Scientist: Which surface of the para-aminobenzoate synthase subunit PabA does this minibinder cover?

Colleague: A patch of strands and loops, where exposed leucine and tryptophan lie among polar and charged side chains. All structures and binding effects we discuss are computed predictions, not measurements.

Scientist: Here is the target: MCQALIIDNFDSFTYNIFQQMGQVCGVEPTVVKNTTALDAIDFSRYDCIVISPGPGTPAVASDVGISADVIRDTELPLLGVCLGHQCLGHLHGMEVGLAPEPMHGRVNVIHHDGRGVFRGLPADLAVVRYHSLVVRQVREPFELCAWGEDGVIHGIRHRTRPLHGVQFHPESISTEAGIDLFRNFRDIALEHKRQRAA

And the starting binder: QSNYEKLAEEFGEEFAEKIAKAIEIFIDEYKGEAIKNYPQIIQEVDKFVEEIRDKPISWELYQLIMKLTWEAVKEALQ

Modelled complex:
Amino acid sequence: MCQALIIDNFDSFTYNIFQQMGQVCGVEPTVVKNTTALDAIDFSRYDCIVISPGPGTPAVASDVGISADVIRDTELPLLGVCLGHQCLGHLHGMEVGLAPEPMHGRVNVIHHDGRGVFRGLPADLAVVRYHSLVVRQVREPFELCAWGEDGVIHGIRHRTRPLHGVQFHPESISTEAGIDLFRNFRDIALEHKRQRAA
Amino acid sequence: QSNYEKLAEEFGEEFAEKIAKAIEIFIDEYKGEAIKNYPQIIQEVDKFVEEIRDKPISWELYQLIMKLTWEAVKEALQ
Repeated sequence: MCQALIIDNFDSFTYNIFQQMGQVCGVEPTVVKNTTALDAIDFSRYDCIVISPGPGTPAVASDVGISADVIRDTELPLLGVCLGHQCLGHLHGMEVGLAPEPMHGRVNVIHHDGRGVFRGLPADLAVVRYHSLVVRQVREPFELCAWGEDGVIHGIRHRTRPLHGVQFHPESISTEAGIDLFRNFRDIALEHKRQRAA
Repeated sequence: QSNYEKLAEEFGEEFAEKIAKAIEIFIDEYKGEAIKNYPQIIQEVDKFVEEIRDKPISWELYQLIMKLTWEAVKEALQ
């Protein structure tokens, strides 16, 4: 099965990530707060990492806690959601700033490249957006993988490391095919695990 | 006001025409796969823009380029 670690940035929706990852992975994830000491976590127990949404900004170290350290150091597949996505971008030199319009739980259609976590998902994807901040430009070594018609980046993927970020909320009930996105991430983690065992 | 008109108003008609032409050329390189390769098209347009302006792309310009390119990708497939 796939053993997931969820780093919680004190988000109201972390429970939804917990439930959906548990469903696709076949075993309950471990959840730790972003205030947990790194040396208290045995990363060798896990096959993948999810960085939760949360309040604040990645530019404020206390808002993201150990999420920043994990993103820098991990060799495991990682999915950053909303704040986690912004932290991923920020740590790789991408500007995080105000969205053109703040989103308070609205459903919008986004588009994607059909690769990675978007494999096999509907081409036009209805997603829940709950954010005032966005990653503004994609920088090497990341590539754009999802976008909105409003010019907002909705997905980034590292070209060589298994690091993924999405701006929208796949864990929301109102996000189309959200469970399938988590299943794709599980599949990425399982392939990575097989390659490490080889 | 269309995204092309915004681009032309803010950055000049000659610049807007160069960008629109570059977008068409890069879309044509991917034939019927432009939607899935929109990220690669954007990357090529961004490189072109930075070369002709010899300075980093502002957030406002990047947004216009993304919107204009998406409009062009959809139009090319109709």

The first candidate carries Q63R+K67M. What changes?

Colleague: Both sit in the binder's helix 4. Q63 hydrogen-bonds to the backbone of target D150 and touches G151, while K67 rests against D150. The pair is expected to enhance affinity and becomes the current lead. R63 keeps those contacts and also reaches target P100, and M67 still meets D150. The longer arginine may cover this surface better, though either mutation could be responsible.

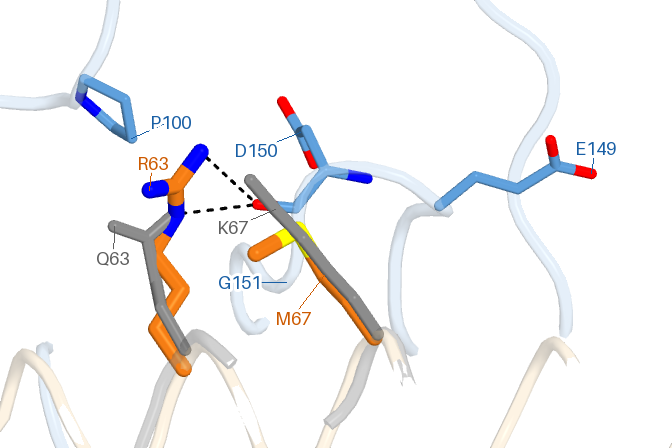
Q63R+K67M beside target P100, D150 and G151, with old side chains gray, new ones orange and target residues blue. Throughout, dashed lines are the polar contacts of just the one model drawn; the text follows the consensus of the predictions, so the two can differ.

Scientist: What about Q43E+S58N?

Colleague: Binder Q43, in helix 3, hydrogen-bonds to target E140, and loop residue S58 grazes Q137. Predicted affinity falls sharply. N58 remains marginal. E43 forms a salt bridge with target R159 but sits near the like charge of E140, and that repulsion probably outweighs the bridge.

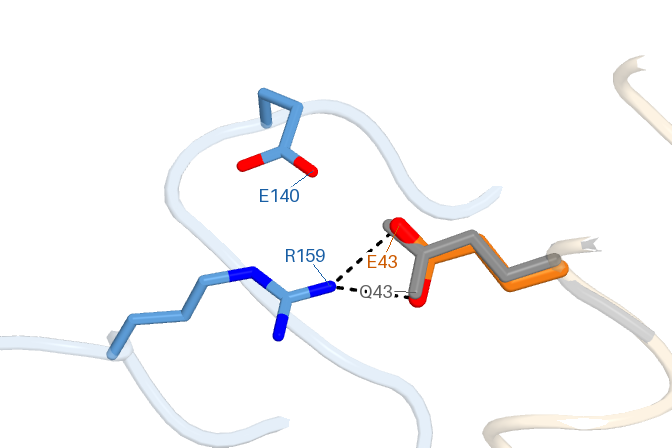
Q43E with target E140 and R159.

Scientist: And N37D+Y38H+M66E?

Colleague: In helix 3, N37 hydrogen-bonds to target R115 and Y38 lies against L144 and W147. In helix 4, M66 contacts target L144, G151 and I153. This is a large predicted loss, with no reliable binding arrangement. Pushing a carboxylate into that nonpolar patch is a plausible cause.

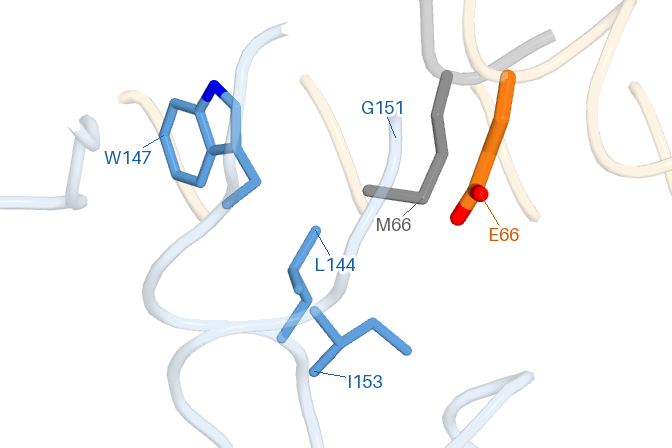
M66E overlaid on the earlier design's pose, near target L144, W147, G151 and I153.

Scientist: How does N37W+Q40Y fare?

Colleague: N37 has its hydrogen bond to target R115, while Q40, also in helix 3, only brushes R115 and E143. The pair is expected to hurt. W37 leans on R115 without the hydrogen bond, and Y40 finds no lasting partner, so the added bulk seems a poor trade for a polar contact.

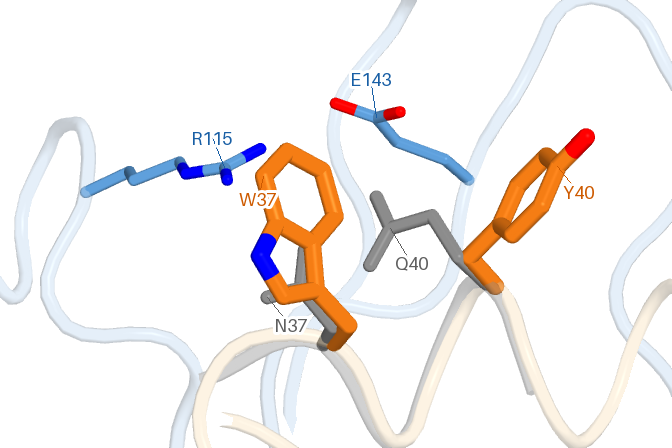
N37W+Q40Y near target R115 and E143.

Scientist: What happens with Y62D+K74R?

Colleague: Along helix 4, Y62 rests on target Q137 and K74 forms a salt bridge with E149. The combination is predicted to diminish binding greatly, and the binder's placement becomes uncertain. Arginine preserves the positive charge, so I suspect the exchange of a broad ring for a small acid.

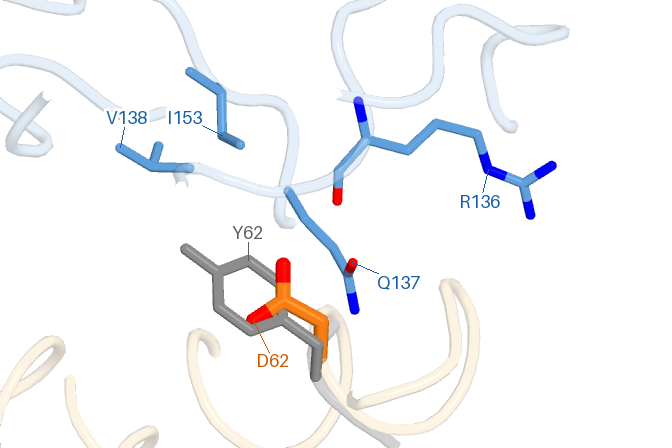
Y62D among target R136, Q137, V138 and I153.

Scientist: Suppose we take Y38E+M67R.

Colleague: Binder Y38 covers target L144 and W147, and M67 touches D150. These mutations are expected to reduce affinity severely, leaving no dependable model of the complex. Arginine might suit D150, but glutamate is probably a poor replacement for a ring against hydrophobic side chains.

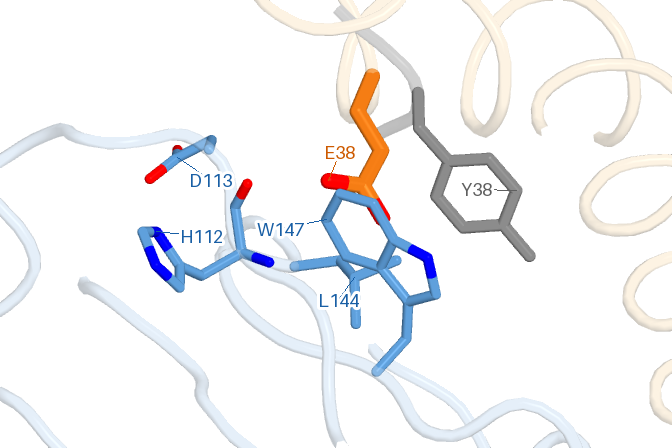
Y38E superimposed on the earlier design's pose, near target D113, L144 and W147.

Scientist: What does R63T+W70R do?

Colleague: R63 spans target P100, D150 and G151. W70, further along helix 4, hydrogen-bonds to target H111 and also lies against W147 and E149. Predicted affinity falls steeply, and no trustworthy fit emerges. Threonine lacks arginine's reach and arginine lacks tryptophan's broad face, so both may contribute.

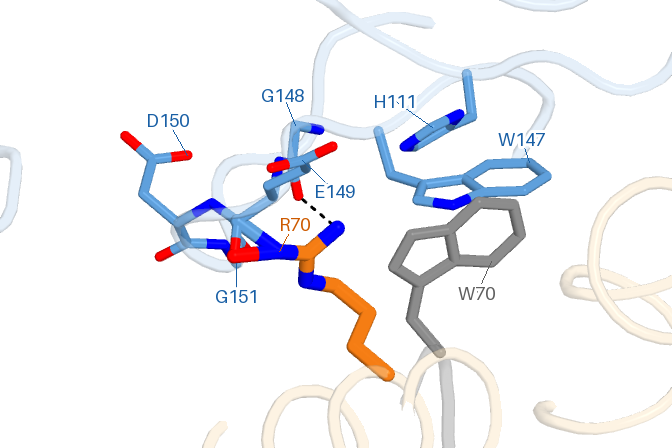
W70R beside target H111, W147 and E149.

Scientist: How about Y38F+E50D+W59A?

Colleague: Y38 sits on target L144 and W147, while E50 in helix 3 has no stable target contact. W59, in helix 4, touches target P100 and R136 and hydrogen-bonds to the latter's backbone. Predicted affinity is essentially unchanged, so the current lead stays. F38 keeps both partners, D50 stays clear, and A59 touches only R136. Binder M66 gains contact with W147, while the hydrogen bonds from I57 to Q137 and W70 to H111 disappear. The tyrosine hydroxyl and the large ring at 59 appear dispensable, unless opposing effects cancel.

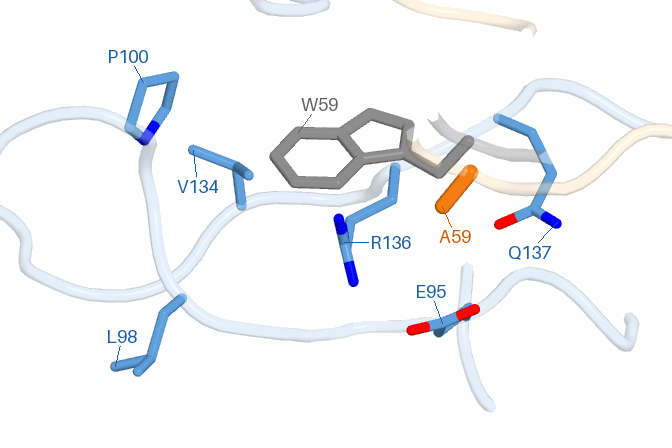
W59A near target P100, V134, R136 and Q137.

Scientist: And K36Y+M66Q?

Colleague: K36 in helix 3 skims target D113 and R115, while M66 nestles against L144, G151 and I153. The pair is expected to hurt badly. Y36 makes no persistent contact, and Q66 retains only G151. Binder W59 picks up V134, and W70 trades its packing against E149 for a hydrogen bond. Losing nonpolar contact with L144 and I153 is the likeliest cost.

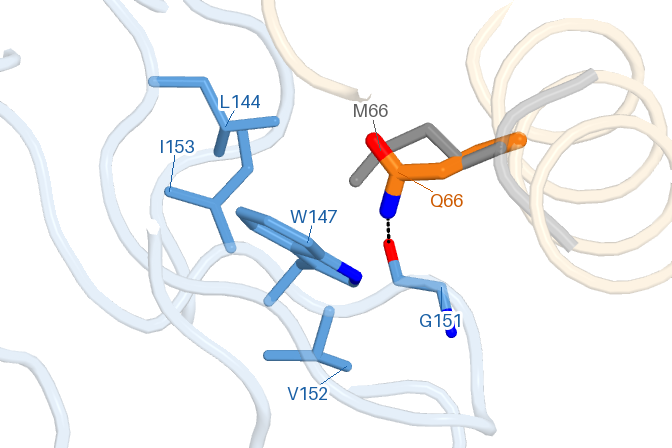
M66Q facing target L144, G151 and I153.

Scientist: What if we use aromatics, M66W+M67Y?

Colleague: M66 fills that same patch, and M67 borders target D150. The result is a heavy predicted loss, with no convincing docked structure. Rigid rings may be too bulky where flexible methionines fit.

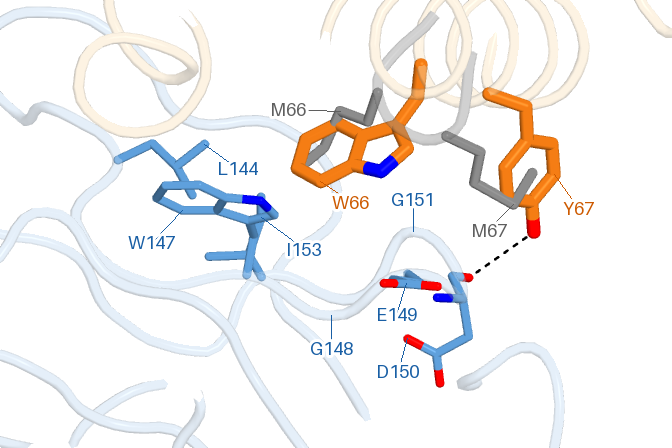
M66W+M67Y near target L144, D150, G151 and I153.

Scientist: Where does N37D+Y62R+R63F land?

Colleague: It replaces the binder residues that meet target R115, Q137 and the P100, D150 and G151 cluster, respectively. It is expected to reduce affinity drastically, and the binding position is unresolved. Losing Y62's ring and R63's hydrogen bond could both matter, but D37's role cannot be separated out.

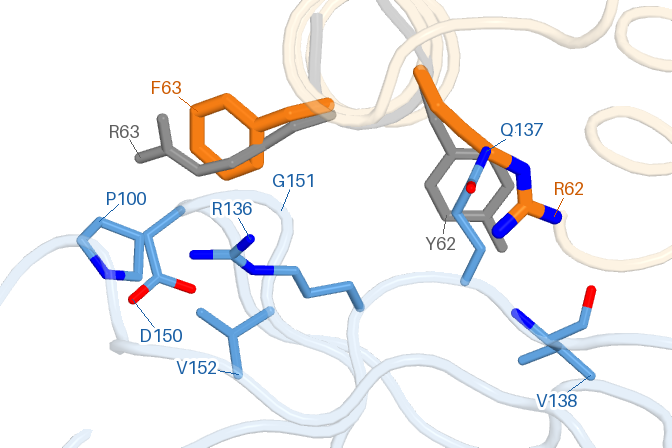
Y62R+R63F placed on the earlier design's pose, near target P100, Q137, D150 and G151.

Scientist: What about K36E+Y38K+P39I?

Colleague: K36 lies at the rim by target D113 and R115, while Y38 and its helix 3 neighbor P39 both cover L144 and W147. Predicted affinity falls a long way, with no credible complex to inspect. Lysine probably covers that hydrophobic surface poorly, and removing proline may reshape the helix.

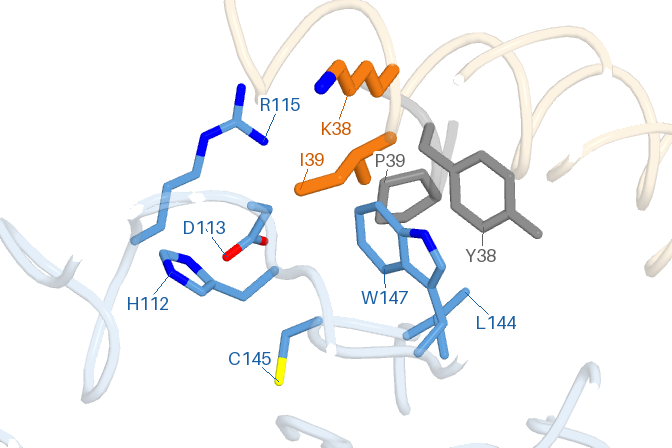
P39I+Y38K overlaid on the earlier design's pose, near target L144, C145 and W147.

Scientist: And P39S+S58T+R63L?

Colleague: P39 contacts target L144 and W147, S58 is at the fringe by Q137, and R63 hydrogen-bonds to D150's backbone. This set is predicted to diminish binding. S39 touches target E143 and L144 and bonds to L144's backbone, but leaves W147. T58 has no steady partner. L63 keeps P100 and G151 without the hydrogen bond. Elsewhere, binder W59 gains V134 and M66 gains W147, while I57 loses its bond to Q137 and W70 its packing against E149. The new contacts apparently fail to repay the lost ones.

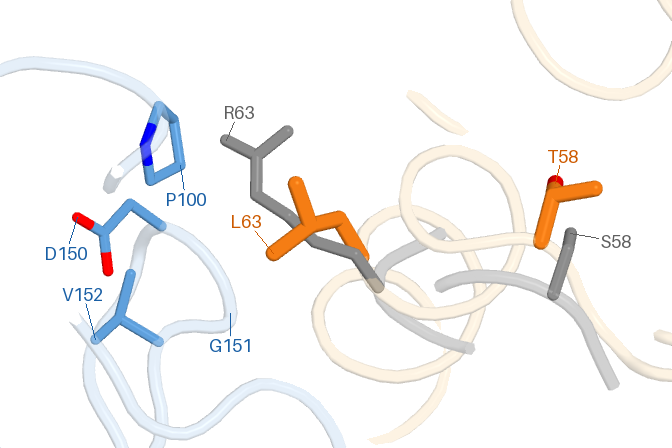
R63L+S58T with target P100, D150 and G151.

Scientist: How does F15L+I57V+W59A fare?

Colleague: F15 in helix 2 makes no regular target contact. Loop residue I57 has a backbone hydrogen bond to target Q137, and W59 engages P100 and R136. This is a predicted gain, and it becomes the current lead. L15 and V57 have no steady target contacts, A59 touches R136, and W70 loses its bond to H111. Binder E60 now forms a salt bridge with R136, perhaps given room by alanine. But W59A also appears in the neutral candidate, so the contacts do not fully explain the gain.

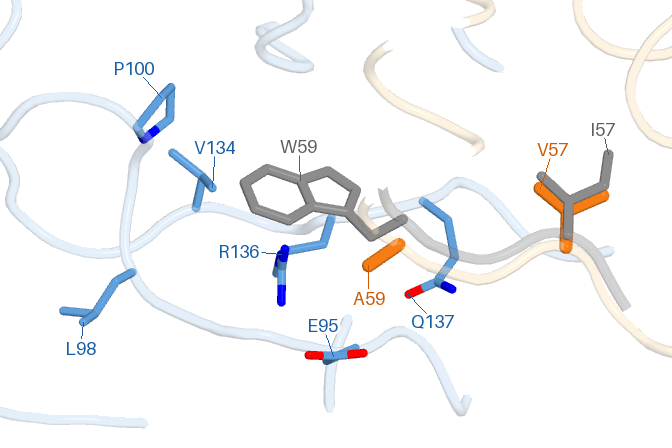
W59A+I57V near target P100, R136 and Q137.

Scientist: What about Y38F+R63T+M67H?

Colleague: Y38 rests on target L144 and W147, R63 reaches P100, D150 and G151, and M67 touches D150. Predicted affinity falls. F38 keeps its contacts, and H67 bonds to D150's backbone and meets G151, but T63 merely grazes R136. Binder V57 bonds to Q137 and A59 touches E95, while E60 nears E95's like charge and M66 loses G151 and I153. Shortening R63 may unsettle helix 4.

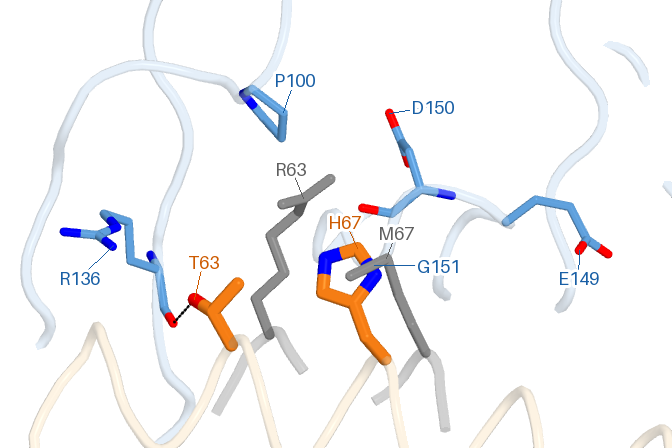
M67H+R63T near target P100, R136, D150 and G151.

Scientist: Which design comes out best overall?

Colleague: The one carrying Q63R+K67M and F15L+I57V+W59A, with a confidently modelled interface and a large predicted gain over the start: QSNYEKLAEEFGEELAEKIAKAIEIFIDEYKGEAIKNYPQIIQEVDKFVEEIRDKPVSAELYRLIMMLTWEAVKEALQ

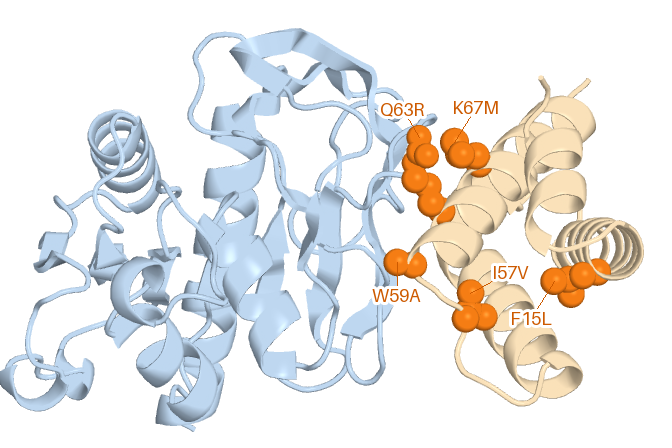
The final complex, with the target pale blue, the binder pale orange and side chains that differ from the start as orange spheres.

Scientist: So what does this target want from a binder?

Colleague: The predictions favor nonpolar cover for target L144, W147 and I153, supplied by an aromatic ring at binder position 38, proline at 39, I42 and a flexible methionine at 66. Binder Y62 lies against Q137 and W70 against H111, W147 and E149. Around these, they favor neutral Q43 facing E140, long R63 reaching D150's backbone with M67 nearby, and salt bridges from E60 to R136 and K74 to E149. Position 59 can be small.

Since every candidate combines mutations, these preferences are inferences. They argue against an acid at 43, charges at 38, polar or bulky replacements at 66, losing the rings at 62 and 70, and giving up arginine at 63.